Scientist: How does a binder cover exposed hydrophobic side chains while also satisfying the acidic groups and loop backbone beside them? That is the problem at this site on the ribosomal silencing factor RsfS from Desulfovibrionales.

The target sequence is: MKTKEKKFKQIDTKDKVQLVAEWLDEKQASDVSAVDVQGICPIAEVVMVAGAKGVRHAQALADFVLEQLSKENIEYLGMEGYKTGDWILLDLNDIIVHIFQEDNRGFYNVEGLWSEGTRMDLNLKPQD

The starting nanobody is: EVQLLESGGGLVQPGGSLRLSCAASGFIISSNKMSWVRQAPGKGPEWVSGIRGDIGNTYYADSVKGRFTISRDNSKNTLYLQMNSLRAEDTAVYYCAKISIYPGLYITFDYRGQGTLVTVSS

Colleague: Every structure and outcome here comes from a model's assessment of the interface, not from measurement. Numbering runs sequentially along each chain, without an antibody scheme. Each mutant is compared with the parent, meaning the best design so far.

Scientist: Does N57->D, in CDR2, make the nanobody less effective at binding?

Colleague: Yes, it is predicted to be less effective. Binder N57 hydrogen bonds to target N93, whereas aspartate hardly reaches it. Binder R52 also loses its hydrogen bonds to target I43 and N93, though it now rests against D94. An added negative charge may sit poorly beside this acidic surface.

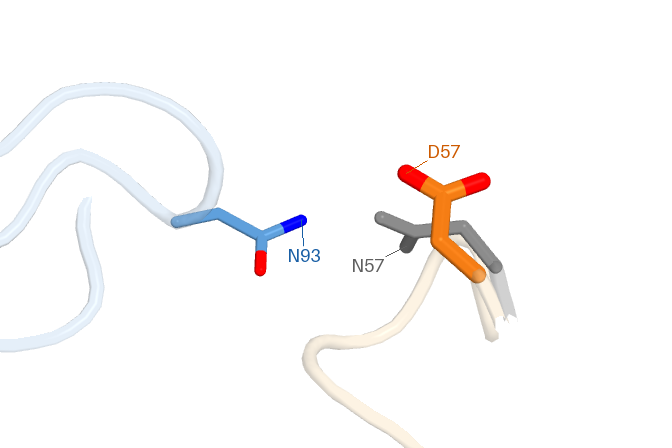
N57->D is shown near target N93, with the old side chain gray, the new one orange and the target residue blue. Here and below, any dashes link polar atoms that lie close in one sampled model; a bond that most other predictions lack is treated as absent in the text.

Scientist: How would you categorise S31->T in CDR1: affinity-enhancing, affinity-reducing or affinity-neutral?

Colleague: Affinity-enhancing, by prediction. Either side chain only grazes target L77, and binder R52 loses a backbone hydrogen bond to target N93, so the contacts don't explain the gain. This mutant becomes the parent.

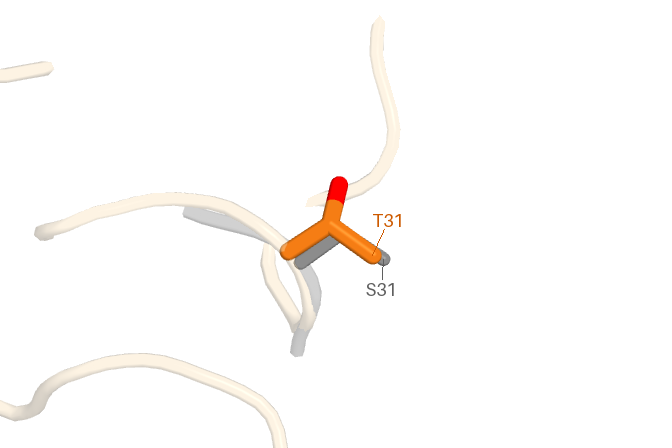
S31->T is shown with no target residue close enough to draw.

Scientist: Is K33->F/G104->I a stronger binder than the parent, or a weaker one?

Colleague: A far weaker one in the model, which cannot place it reliably. In the parent, K33 in CDR1 forms a salt bridge with target D91 and hydrogen bonds to the backbone of target I43 and N93, while G104 in CDR3 just brushes target W87. Phenylalanine cannot supply those polar bonds, a plausible cause, although the two substitutions aren't separated.

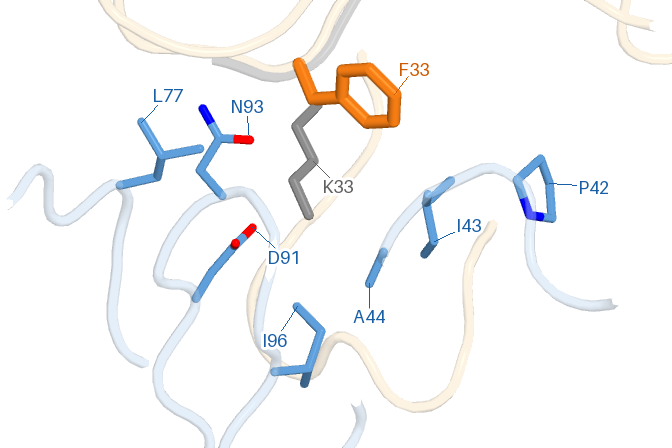
K33->F is laid onto the parent's pose, among target I43, L77, D91 and N93.

Scientist: Tell me plainly whether R52->L/Y59->F, both in CDR2, helps or harms binding.

Colleague: It harms predicted binding greatly, leaving no dependable pose. Binder R52 pairs with target E45 and hydrogen bonds to the backbone of target P42, and binder Y59 lies against that same glutamate. Both substitutions strip away polar groups, which may leave this patch unsatisfied, but their shares of the damage are unknown.

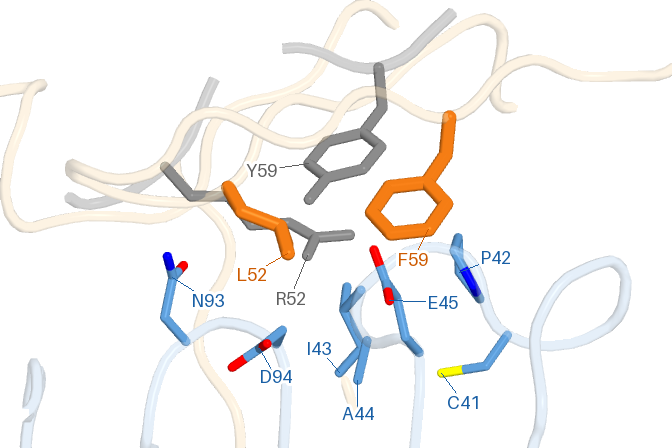
R52->L/Y59->F is shown beside target P42, I43, E45 and N93.

Scientist: Does K33->D/D54->G render the binder less effective?

Colleague: Yes, modelled binding falls and the pose shifts. Binder D33 touches target I43 but lacks lysine's salt bridge and hydrogen bonds. In CDR2, D54 pairs with target K7 and contacts F8 and E75, whereas glycine holds nothing steadily. Binder R52 switches from target E45 to D91, and framework W47 picks up target I40 and C41. That rearrangement apparently cannot repay the combined losses.

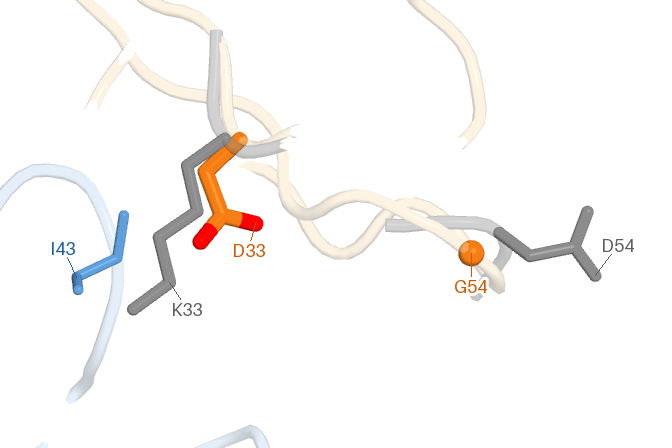
K33->D/D54->G is shown near target I43, with the parent laid onto the new pose.

Scientist: Which category fits R52->L/I99->Q: enhancing, reducing or neutral?

Colleague: Strongly affinity-reducing, as computed, with no trustworthy placement. Leucine cannot make the polar bonds of binder R52, and glutamine puts an amide where I99, in CDR3, lies against the hydrophobic target I43. Either could matter, since leucine at 52 never appears as a lone substitution.

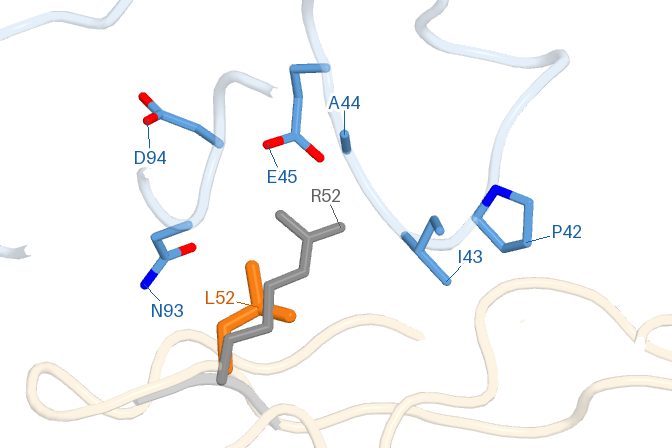
R52->L is laid onto the parent's pose, near target P42, I43, E45 and N93.

Scientist: Which better describes R52->Y, stronger than the parent or weaker?

Colleague: Stronger, in the prediction. Tyrosine gives up the salt bridge to target E45 but keeps the hydrogen bond to the P42 backbone, packs against P42 and I43, and makes a backbone hydrogen bond to N93. Binder Y59 now hydrogen bonds to target E45, and binder I55 gains a backbone bond to target E75. Against that, I55 leaves target F8, and binder N57 loses its bond to target N93. A ring that both packs and donates a hydrogen bond seems to suit this loop. Y52 joins T31 in the parent.

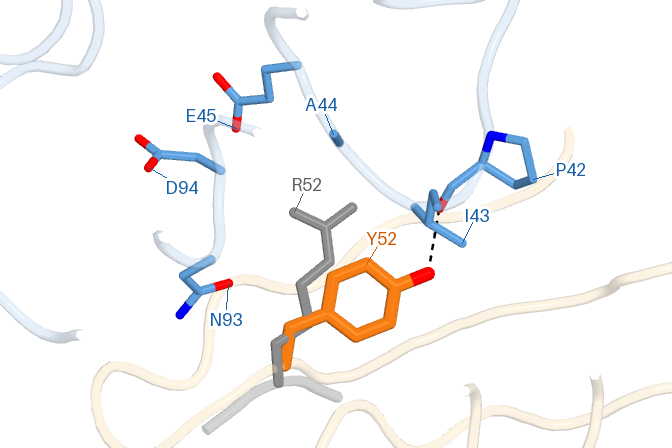
R52->Y is shown with target P42, I43, E45 and N93.

Scientist: Does I55->Q/G104->L help or harm?

Colleague: It helps predicted binding. Where glycine only skims target W87, binder L104 nestles against W87, F100 and Y108 and makes a backbone hydrogen bond to target H98. In CDR2, Q55 loses isoleucine's packing against target E75, keeps the backbone bond there and adds one to target K6. Binder N57 also regains its bond to target N93. Covering the aromatic patch is an attractive explanation, but neither substitution can be credited alone. Both are carried forward.

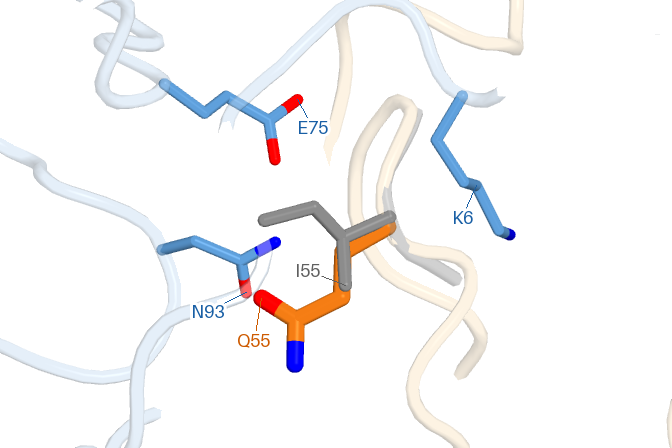
I55->Q is shown with target K6, E75 and N93.

Scientist: Is the binder less effective with D54->S/L105->G?

Colleague: Yes, it is expected to be. Binder S54 stays against target F8 and hydrogen bonds to E75, but loses aspartate's contacts with target K7. In CDR3, L105 lies against target I96, H98 and W114, with a backbone bond to H98, while glycine retains only a faint touch on W114. Binder I101 trades target L89 for I96. Lost hydrophobic cover probably contributes, though the serine may too.

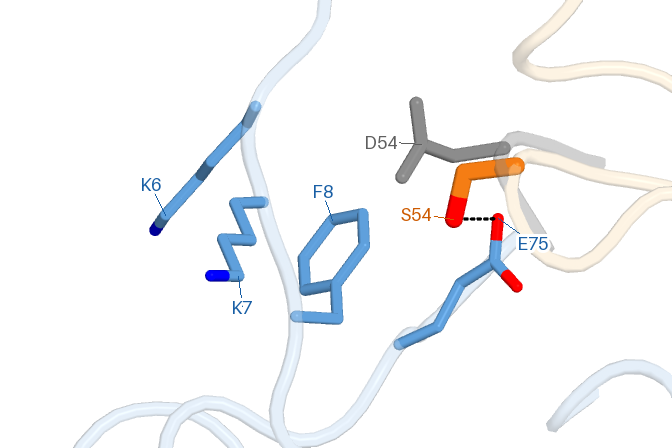
D54->S is shown with target K6, K7, F8 and E75.

Scientist: Categorise K33->R for me: does it enhance affinity, reduce it or leave it alone?

Colleague: It reduces computed affinity. Arginine preserves the salt bridge to target D91 and the bonds to the I43 and N93 backbone, but loses lysine's packing against target L77 and N93. Positive charge alone seems insufficient, and the broad guanidinium group may fit less well than lysine's compact tip.

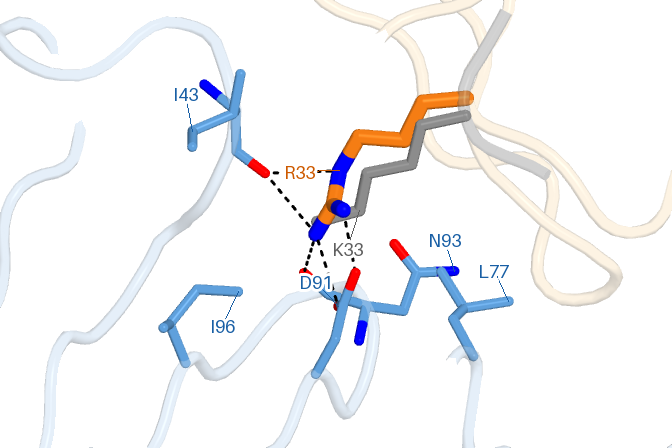
K33->R is shown among target I43, L77, D91 and N93.

Scientist: Is the I99->Y mutant a stronger binder or a weaker one?

Colleague: Neither; it is predicted to bind about equally. Both side chains rest on target I43. Binder L105 gains contact with target W87 and binder I107 with target P42, while binder I101 loses target I43. The position appears to accept a larger hydrophobic group without profiting, and the parent keeps isoleucine.

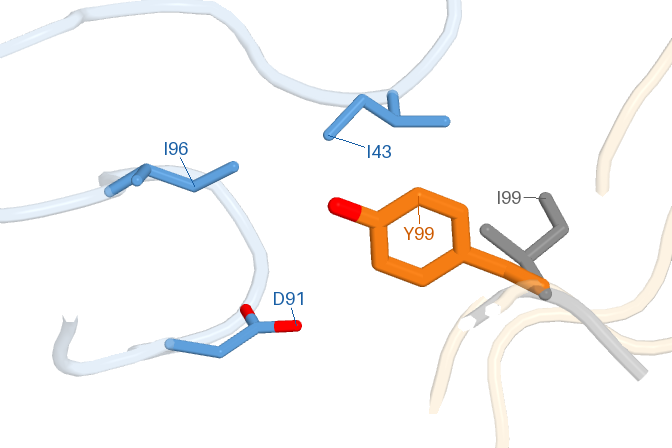
I99->Y is shown with target I43, D91 and I96.

Scientist: Plainly, does Y52->R help or harm in the present parent?

Colleague: It harms modelled binding greatly. Arginine recovers the salt bridge with target E45 but lacks tyrosine's hydrogen bond to the target P42 backbone. Binder Q55 and N57 lose their bonds to target E75 and N93 respectively, and binder D54 sits close to the like-charged target E75. One salt bridge seems poor compensation for disturbing so much of CDR2, and tyrosine stays.

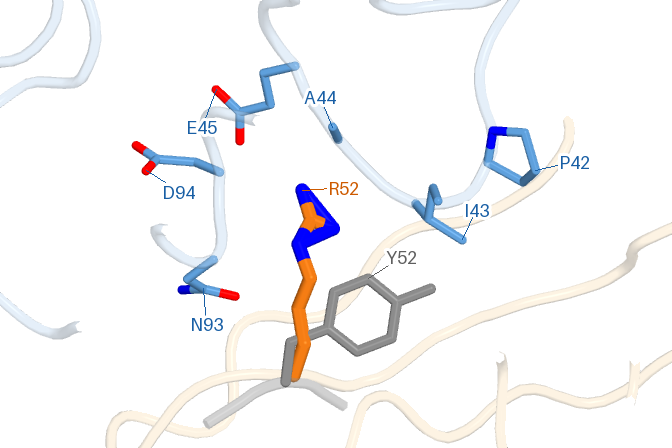
Y52->R is shown with target P42, I43, E45 and N93.

Scientist: Does I107->V, in CDR3, make the binder less effective?

Colleague: No, it is about equally effective by prediction. Valine meets target I43 as isoleucine does, so the extra carbon appears dispensable. The parent is unchanged.

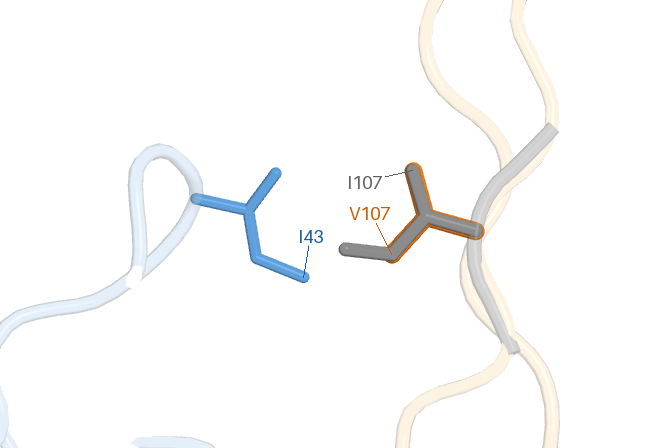
I107->V is shown beside target I43.

Scientist: Is Y52->P/G53->K affinity-enhancing, affinity-reducing or neutral?

Colleague: Sharply affinity-reducing in the model, with no credible pose. Proline removes tyrosine's ring and hydroxyl and constrains the CDR2 backbone. Lysine adds bulk where binder G53 lightly touches target E75, L77 and N93. Lost bonding, loop distortion or crowding could each be responsible.

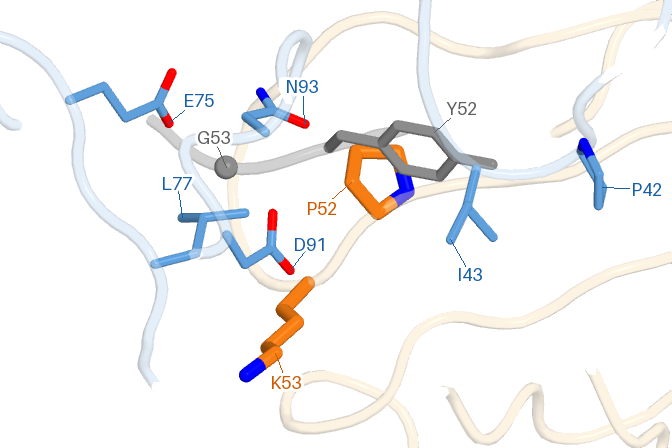
Y52->P/G53->K is shown with target P42, I43, E75, L77 and N93.

Scientist: Would you call Y102->R, in CDR3, stronger or weaker than the parent?

Colleague: Weaker, as predicted. Tyrosine lies against target E80, whereas arginine scarcely reaches E80 or L89 and forms no salt bridge. Binder N57 also loses its bond to target N93. Here an opposite charge nearby seems worth less than a ring already in contact.

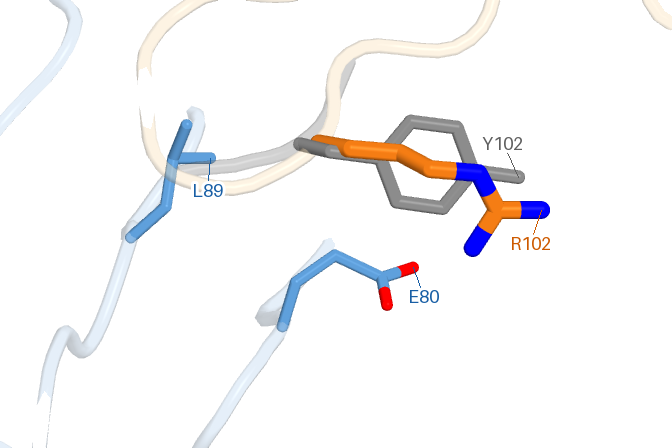
Y102->R is shown with target E80 and L89.

Scientist: Which design ranks highest overall?

Colleague: The one carrying S31->T/R52->Y/I55->Q/G104->L. It is predicted to bind far better than the start, with moderate confidence in its interface.

Its sequence is: EVQLLESGGGLVQPGGSLRLSCAASGFIISTNKMSWVRQAPGKGPEWVSGIYGDQGNTYYADSVKGRFTISRDNSKNTLYLQMNSLRAEDTAVYYCAKISIYPLLYITFDYRGQGTLVTVSS

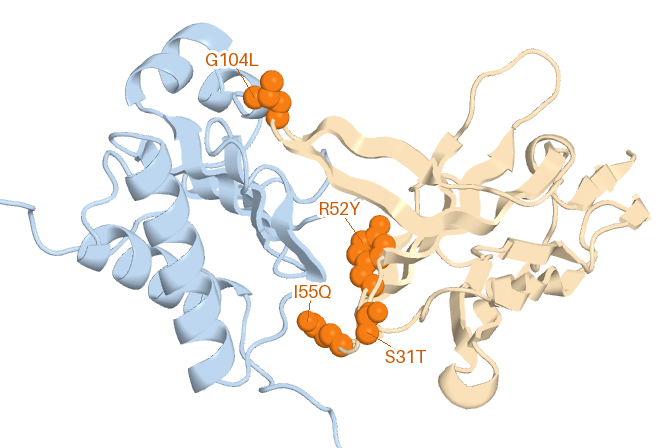
The whole final complex is shown with the target pale blue, the binder pale orange and the side chains that differ from the start as orange spheres.

Scientist: So what does this target want from a binder?

Colleague: The predictions favor lysine at binder position 33, pairing with target D91 and bonding to the neighbouring backbone, and tyrosine at 52, against the target's P42 and I43 loop. Around them, binder N57 and Y59 hydrogen bond to target N93 and E45, while binder D54 and Q55 hold target E75 and the stretch from K6 to F8. Threonine is preferred to serine at 31, for no evident reason.

In CDR3 they favor hydrophobic cover: leucines at 104 and 105 over the target's aromatic residues, although both are judged only in paired substitutions, and tyrosine at 102 against target E80. Binder positions 99 and 107 cover target I43 with some freedom in size. They argue against aspartate at 57, arginine at 33, 52 or 102, and combinations that remove the hydrogen-bonding side chain at 33 or 52.